How an antibody variable fragment fits a helical face of ribosomal protein uL29

The target is uL29, a protein of the large ribosomal subunit, here from Planctomycetota; the sequence shown may be only one domain of it. The binder is an antibody Fv, a heavy-chain and a light-chain variable domain. Everything said here about structure and binding comes from computer prediction, and none of it has been tested at the bench. Residues are numbered sequentially along each chain as shown, not by an antibody numbering scheme.

Target sequence: MTPAEVKKLSIEDLRAEATRLRRDIFELRCRTTSDKIPDNSRIGKSRKDLARVLTEQTARRAATKTAATAAKN

Starting design: VH: DVKLVESGGGLVKLGGSLKLSCAASGFNFEGYSMSWVRQTPEKRLELVAVIYGHTGLTYYPDTVKGRFTISRDNAQNTLYLQMSSLKSEDTALYYCARISVLHSYAIDYWGQGTTLTVSS VL: DVVMTQTPLSLPVSLGDQASISCRSSQSMLNSDDYTFLHWYLQKPGQSPKLLIYKISNRYSGVPDRFSGSGSGTDFTLKISRVEAEDLGVYFCSQVVGDDTTFGGGTKLEIK

Backbone model:
């Protein structure tokens, strides 16, 4: 998912996607240990997507806090 | 243009096996989670399988778990459904379906479907 | 397992009428431990289903503003303010809960 696509997600969608990616990365790591090895690049790609989602969540929290402090409308 | 084209449907005996294919084009296939959804003769829609983008992890409802396997070939932009131990209740029109995170995990594109008929 | 119940099963209308289709879920979206989302699809005669409304009330691209969705908890409604001939077909609600998607049984919108 590109950074531009991530910016289009609602806050609920960002939370849902972060939750899914954390679960899936954990499960992929467990399969690597059990010799059901998926493509290791899947973990790397998934971590990249998770980082993009978390970065956007952080940016939105900061923007909401700044707007509330400045009493902007 | 997003296109999803299913193939491989046909007539199969009880207990038989069949593999469906879906050719995808017009989008970054690897990045999208994909699914199979079937429509029964009674026109009910049922999720059959999910495969997630990038992770390749899968989900199956209990009705098909252990009998069906969803897979993908990202190099060929192709989604598959391997079905085995087929039952009469598996008779349906099988849709290839794209899951959109942008639309809260709704299915935003459906193929035209391919028909599986399970006969005795 | 989630059960989605749609009413009515068949809804005969005249063109220009308002139509209202109901969807009830056996599992509340407000009390789910998983993220959950409710969507509406339209299957026109001889076609595949198409996304109409996502996340209760958001119109998909190209969907006219005569379609509106509402609801919360277990009870959801799709309204068509002025039915046109192109609106005829079968409407399905669905609920996504975690990895699973459950569809309602469908409501056929047809001419009296």
């Amino acid at each position: 998912m590109t950074p531009a696509e991530v910016k289009k997600l609602s806050i609920e969608d960002l939370r849902a996607e972060a939750t899914r990616l954390r679960r899936d990365i954990f499960e992929l790591r467990c399969r690597t240990t059990s010799d059901k090895i998926p493509d290791n690049s899947r973990i790397g790609k998934s971590r990249k997507d998770l980082a993009r989602v978390l970065t956007e969540q952080t940016a939105r929290r900061a923007a909401t806090k700044t707007a509330a402090t400045a009493a902007k409308n | 243009d997003v296109k999803l084209v299913e193939s491989g449907g046909g007539l199969v005996k009880l207990g038989g096996s069949l593999k469906l294919s879906c050719a995808a084009s017009g989008f970054n296939f690897e990045g999208y989670s994909m699914s199979w959804v079937r429509q029964t003769p009674e026109k009910r829609l049922e999720l059959v399988a999910v495969i997630y983008g990038h992770t390749g992890l899968t989900y199956y409802p209990d009705t098909v778990k252990g009998r069906f396997t969803i897979s993908r070939d990202n190099a060929q932009n192709t989604l598959y459904l391997q079905m085995s131990s087929l039952k009469s209740e598996d008779t349906a029109l099988y849709y290839c379906a794209r899951i959109s995170v942008l639309h809260s995990y709704a299915i935003d594109y459906w193929g035209q479907g391919t028909t599986l008929t399970v006969s005795s | 397992d989630v059960v989605m119940t749609q009413t009515p099963l068949s809804l005969p209308v005249s063109l220009g009428d308002q139509a209202s289709i109901s969807c009830r879920s056996s599992q509340s979206m407000l009390n789910s431990d998983d993220y959950t989302f409710l969507h509406w699809y339209l299957q026109k005669p001889g076609q595949s289903p198409k996304l109409l409304i996502y996340k209760i009330s958001n119109r998909y691209s190209g969907v006219p503003d005569r379609f509106s969705g509402s609801g919360s908890g277990t009870d959801f409604t799709l309204k068509i303010s002025r039915v046109e001939a192109e609106d005829l077909g079968v409407y399905f609600c669905s609920q996504v809960v975690g990895d699973d998607t459950t569809f309602g049984g469908g409501t056929k919108l047809e001419i009296k």

The starting design sits on a mostly helical surface rich in charged residues, with target Met1, Leu9 and Ser10 contributing from loops. Heavy-chain CDR-H3 covers one part of it: Val101 and Leu102 lie against Met1, Lys8, Leu9 and Glu17, Ser104 hydrogen-bonds to Asp13, and Tyr105 rests on Ala16 while hydrogen-bonding to Glu17. CDR-H2 reaches Arg20, Asp24, Glu27, Leu28, Arg42 and Lys45, and Glu30 in CDR-H1 forms a salt bridge with Lys45. On the light chain, Tyr35 and Phe37 lie over the stretch around Ala16, Lys55 pairs with Glu12 and hydrogen-bonds to Ser10, and Asp99 pairs with Arg23. The designs below are each compared with the incumbent, the best version so far.

The first design changes light-chain tyrosine 35 to tryptophan, in CDR-L1. This substitution is predicted to be advantageous, and it becomes the incumbent. Tyr35 touches target Arg15, Ala16 and Thr19; Trp35 keeps Ala16 and Thr19 and exchanges Arg15 for Arg20. The larger aromatic surface probably suits this shallow patch of small side chains bordered by arginines.

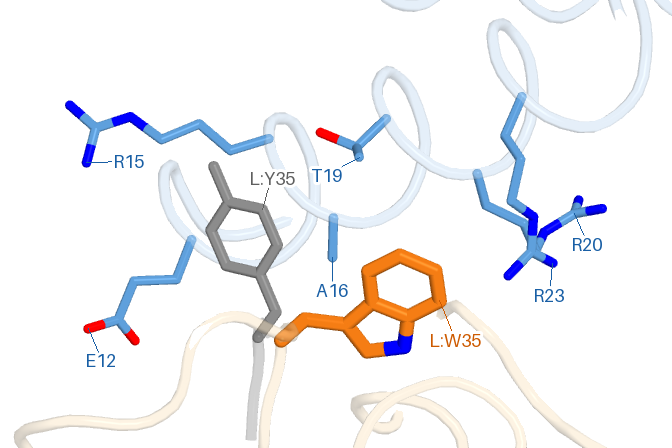
Light-chain tyrosine 35 to tryptophan, with the old side chain in gray, the new one in orange and target residues in blue, including Ala16, Thr19 and Arg20. These views use one predicted model apiece and draw its polar contacts as dashes; the text goes by what most predictions agree on, which may be fewer bonds.

The next design takes heavy-chain tyrosine 105 to phenylalanine, in CDR-H3. It is predicted to be severely damaging, so the incumbent stays. In the incumbent, the Tyr105 side chain hydrogen-bonds to both the backbone and the side chain of target Glu17. Phenylalanine keeps the ring but has no hydroxyl, and the model no longer places this residue with any confidence. Losing those hydrogen bonds is the likely reason.

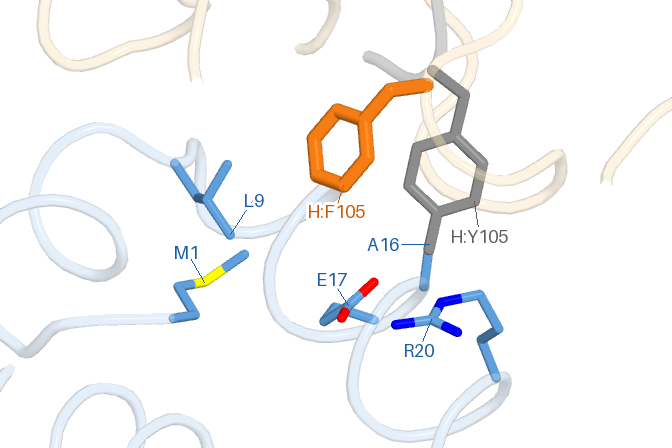
Heavy-chain tyrosine 105 to phenylalanine, shown near target Ala16 and Glu17.

Light-chain aspartate 99 to threonine comes next, in CDR-L3. The modelled interaction becomes much weaker, and the substitution is not kept. Asp99 forms a salt bridge with target Arg23. Threonine is polar but uncharged, so it cannot replace that pairing, which probably explains much of the loss; the model gives no reliable placement for the new side chain.

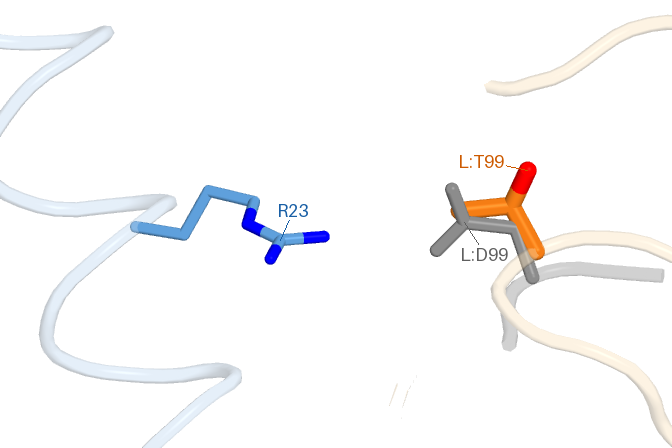
Light-chain aspartate 99 to threonine, shown beside target Arg23.

In the following design, heavy-chain leucine 102 becomes aspartate, again in CDR-H3. This is predicted to be strongly damaging, and the incumbent is unchanged. Leu102 lies against target Glu5 and Lys8, offering them a nonpolar side chain. Aspartate is smaller and charged, and its position in the complex is not predicted with confidence. The loss of nonpolar surface is a plausible cause.

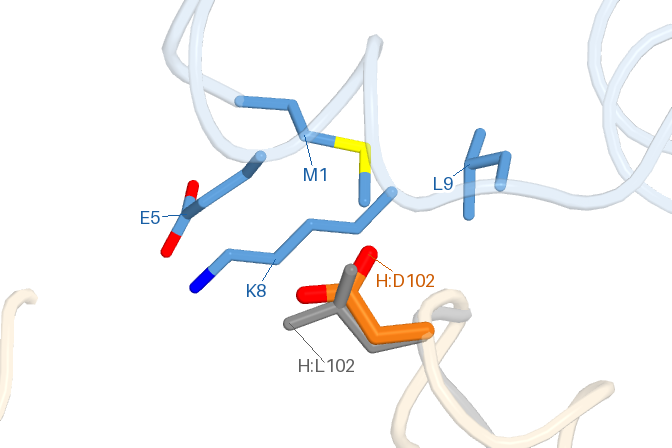
Heavy-chain leucine 102 to aspartate, with the variant laid onto the earlier design's pose near target Glu5, Lys8 and Leu9.

Heavy-chain tyrosine 52 to histidine is a substitution in CDR-H2. The modelled interaction gets stronger, and this design becomes the incumbent. Tyr52 sits against target Arg20, whereas His52 turns to Asp24, touching it and hydrogen-bonding to it. Histidine can form a polar contact with an acid in a compact side chain, which may be the benefit. There is also a change on the light chain: the salt bridge with target Arg23 passes from Asp99 to Asp34.

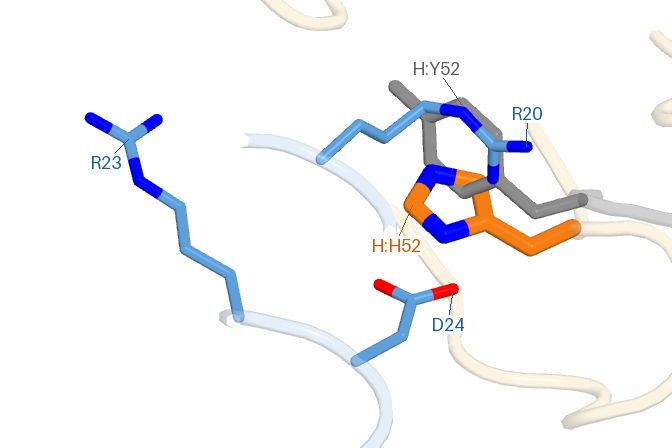
Heavy-chain tyrosine 52 to histidine, shown near target Arg20, Arg23 and Asp24.

The next design puts glutamate in place of heavy-chain valine 101, in CDR-H3. It is predicted to be severely damaging, and the incumbent stands. Val101 nestles against target Met1, Leu9 and Glu17. Glutamate brings a negative charge to a place that already holds an acid, Glu17, and a nonpolar pair, so repulsion probably contributes. The model does not settle on a trustworthy position for it.

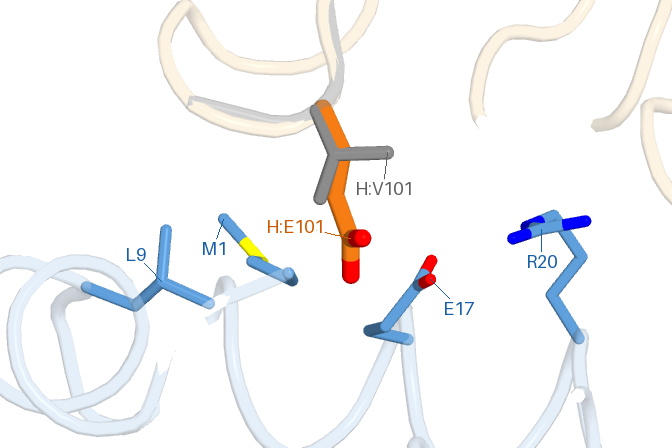
Heavy-chain valine 101 to glutamate, with the variant laid onto the earlier design's pose near target Met1, Leu9 and Glu17.

Heavy-chain threonine 55 to glutamine follows, in CDR-H2. The prediction is a weaker interaction, and the substitution is dropped. Thr55 hydrogen-bonds to target Asp24 and touches Asp24 and Leu28. Gln55 keeps all of this and adds contacts with Arg42 and Ser46, including a hydrogen bond from its own backbone to Arg42. Elsewhere, His52 gains Arg20, while light-chain Lys55 loses its salt bridge with Asp13. That loss may matter, but the contacts at position 55 itself do not explain the result. More contacts do not guarantee a better prediction.

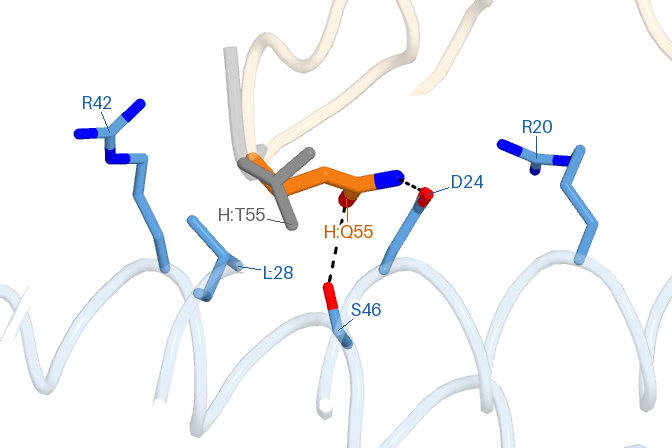
Heavy-chain threonine 55 to glutamine, shown near target Asp24, Leu28, Arg42 and Ser46.

The next design changes heavy-chain leucine 102 to tryptophan. This one is predicted to be tolerated, with no clear gain or loss, and the incumbent is kept. In the current model Leu102 touches only target Met1. Trp102 spreads across Met1, Glu5, Lys8 and Leu9, and its side chain hydrogen-bonds to the backbone of Glu5. His52 also picks up Arg20. Against that, Val101 loses Met1 and light-chain Lys55 loses its salt bridge with Asp13, so gains and losses may roughly cancel.

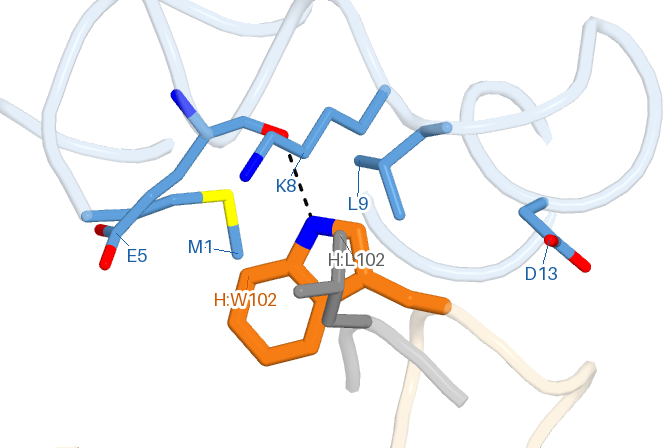
Heavy-chain leucine 102 to tryptophan, shown near target Met1, Glu5, Lys8 and Leu9.

Heavy-chain tyrosine 105 is changed again, now to asparagine. The substitution is predicted to be damaging, and the incumbent remains. Tyr105 lies on target Ala16 and makes its two hydrogen bonds to Glu17; Asn105 has no lasting contact with the target. Asparagine is polar, but it is smaller and lacks the aromatic ring, so it probably cannot fill the same space.

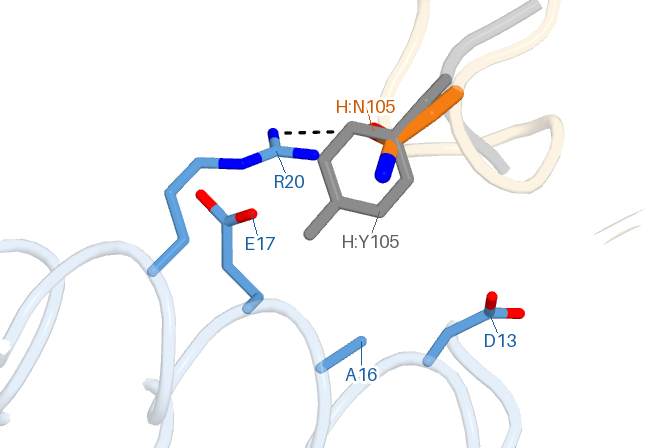
Heavy-chain tyrosine 105 to asparagine, shown near target Asp13, Ala16 and Glu17.

Heavy-chain valine 101 to lysine places a positive charge where glutamate placed a negative one. The modelled interaction gets weaker, and the incumbent holds. Lys101 does form a salt bridge with target Glu17 and still touches Met1, but it gives up Leu9. Further away, light-chain Trp35 gains Arg23, while His52 and Thr55 lose their contacts with Asp24. The new salt bridge does not appear to repay these losses.

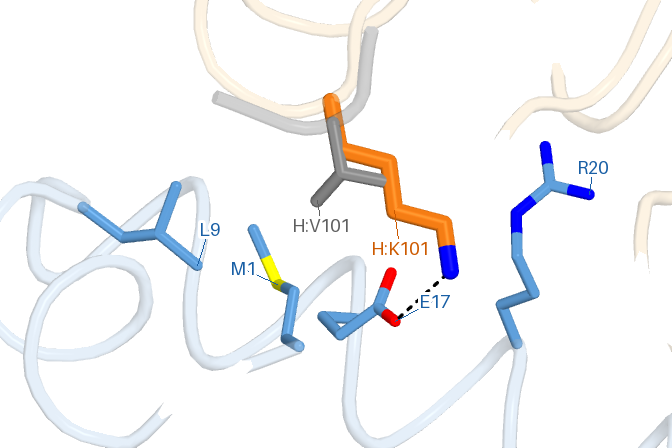
Heavy-chain valine 101 to lysine, shown near target Met1, Leu9 and Glu17.

Next, heavy-chain leucine 57 becomes tyrosine, at the CDR-H2 end of the interface. This is predicted to be damaging, and it is not carried forward. Both side chains touch the same target residues, Asp24 and Glu27, and His52 even gains Arg20. The contacts therefore give no reason for the weaker prediction.

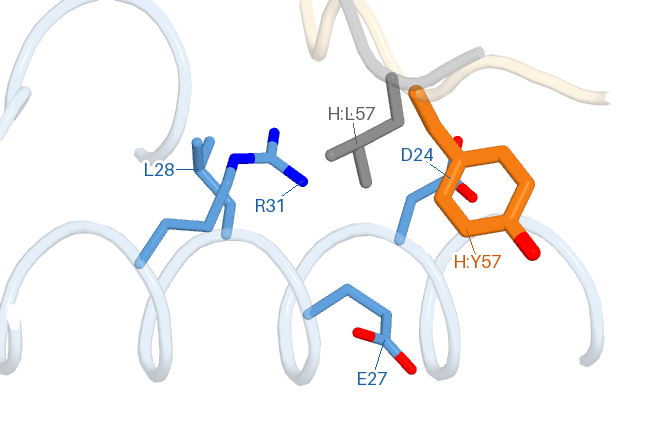
Heavy-chain leucine 57 to tyrosine, shown near target Asp24, Glu27 and Leu28.

Heavy-chain threonine 55 is now changed to serine. The substitution is predicted to be advantageous, and this design becomes the incumbent. Ser55 keeps the hydrogen bond and the close contact with target Asp24, gives up Leu28, and gains a backbone hydrogen bond to Arg42. His52 also comes to rest against Arg20. Serine retains the hydroxyl in a smaller side chain, which may ease the fit here, although the contact changes are modest.

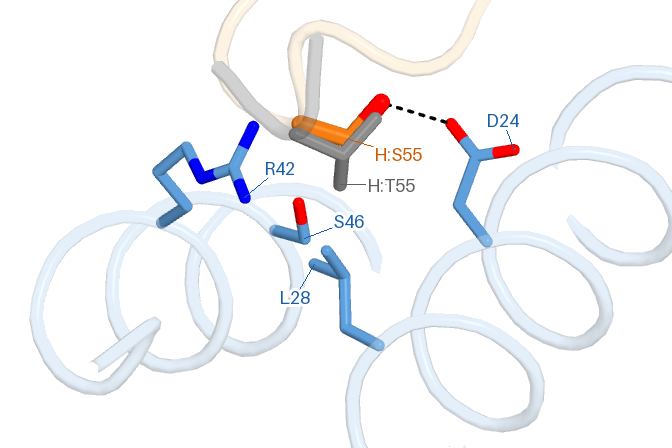
Heavy-chain threonine 55 to serine, shown near target Asp24, Leu28 and Arg42.

On the light chain, lysine 55 in CDR-L2 is replaced by tryptophan. It is predicted to be severely damaging, and the incumbent stays. Lys55 hydrogen-bonds to target Ser10 and forms a salt bridge with Asp13. Tryptophan has no positive charge to offer this acidic spot, the likely reason for the loss, and its modelled position is unreliable.

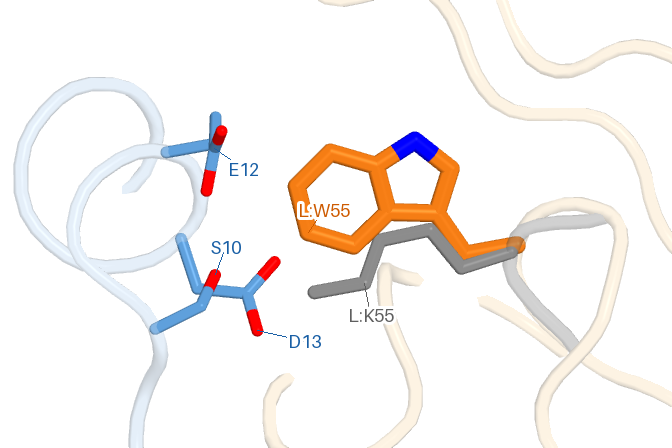
Light-chain lysine 55 to tryptophan, with the variant laid onto the earlier design's pose near target Ser10, Glu12 and Asp13.

Light-chain tyrosine 60 to phenylalanine is another CDR-L2 substitution. It is predicted to be neutral, and the incumbent is retained. Neither side chain has a steady contact with the target, so removing the hydroxyl would be expected to matter little.

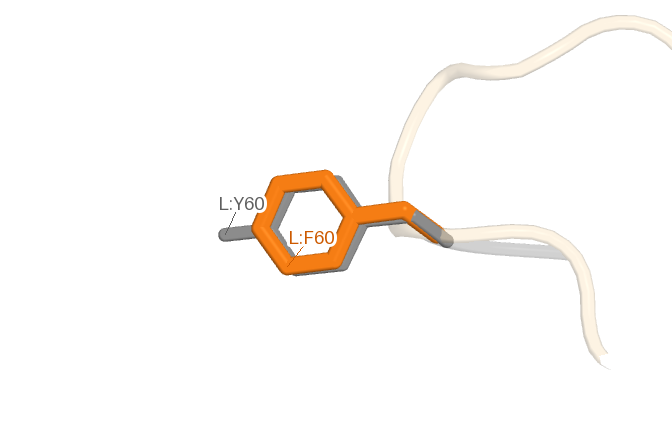
Light-chain tyrosine 60 to phenylalanine, with no target residue close enough to be drawn.

Light-chain phenylalanine 37, in CDR-L1, is then changed to leucine. The prediction is a weaker interaction, and the incumbent is kept. Phe37 covers target Ala16; Leu37 has only a marginal contact with Asp13. Its neighbours shift too: Trp35 loses Thr19 and Arg20, and Asp34 leaves its salt bridge with Arg23 to sit beside Glu12, a like charge. The smaller, non-aromatic side chain probably supports this patch less well.

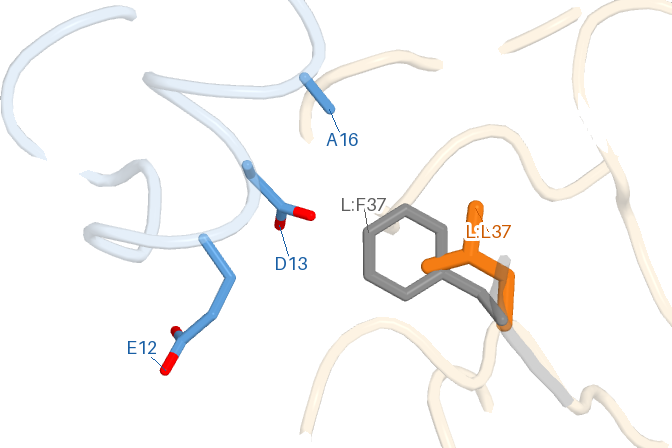
Light-chain phenylalanine 37 to leucine, shown near target Glu12, Asp13 and Ala16.

Heavy-chain serine 104 to arginine is a CDR-H3 substitution. It is predicted to be severely damaging, and the incumbent does not change. Ser104 hydrogen-bonds to target Asp13. Arg104 makes a salt bridge with Asp13 and hydrogen-bonds to the backbone of Glu12, and heavy-chain Tyr32 gains Glu5. Yet Tyr105 and light-chain Trp35 both lose Ala16, and His52 loses Arg20. The much larger side chain may be disturbing its neighbours.

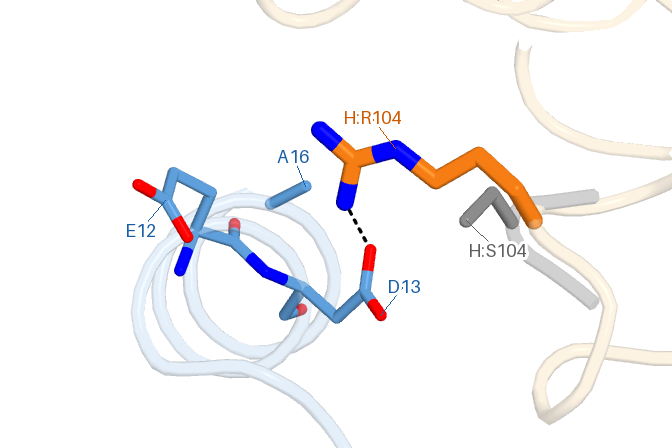
Heavy-chain serine 104 to arginine, shown near target Glu12, Asp13 and Ala16.

The best design overall is therefore the one with light-chain tyrosine 35 to tryptophan, heavy-chain tyrosine 52 to histidine and heavy-chain threonine 55 to serine. It is predicted to bind far better than the starting design, though its modelled interface is only moderately confident.

Final design: VH: DVKLVESGGGLVKLGGSLKLSCAASGFNFEGYSMSWVRQTPEKRLELVAVIHGHSGLTYYPDTVKGRFTISRDNAQNTLYLQMSSLKSEDTALYYCARISVLHSYAIDYWGQGTTLTVSS VL: DVVMTQTPLSLPVSLGDQASISCRSSQSMLNSDDWTFLHWYLQKPGQSPKLLIYKISNRYSGVPDRFSGSGSGTDFTLKISRVEAEDLGVYFCSQVVGDDTTFGGGTKLEIK

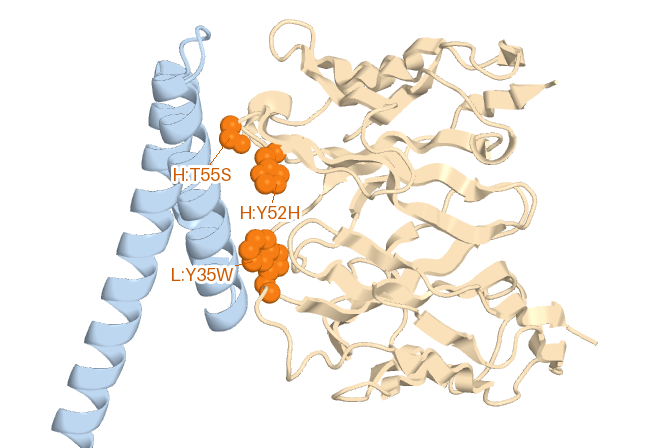
The whole final complex, with the target in pale blue, the binder in pale orange, and the side chains that differ from the start as orange spheres.

Taken together, the predictions favor a binder that matches each part of this surface with its own chemistry. Around target Ala16, they favor aromatic side chains: tryptophan at light-chain 35, phenylalanine at light-chain 37, and at heavy-chain 105 a tyrosine, whose ring and hydroxyl both seem to be needed beside Glu17. Near Met1 and Leu9, they favor nonpolar side chains: valine at heavy-chain 101, where either charge is unfavorable, and leucine or tryptophan at 102, but not aspartate.

Around Asp24, they favor compact polar side chains, histidine at heavy-chain 52 and serine at 55, with leucine preferred to tyrosine at 57. Acidic Asp13 calls for lysine at light-chain 55 and a small serine at heavy-chain 104. Arg23 calls for an acid on the light chain; Asp99 was tested only before Asp34 took over that salt bridge, so its present importance is uncertain. Light-chain 60 appears free to vary, at least between tyrosine and phenylalanine. Above all, the predictions warn against adding a charge or a bulky side chain for one new contact when well-placed neighbours may lose theirs.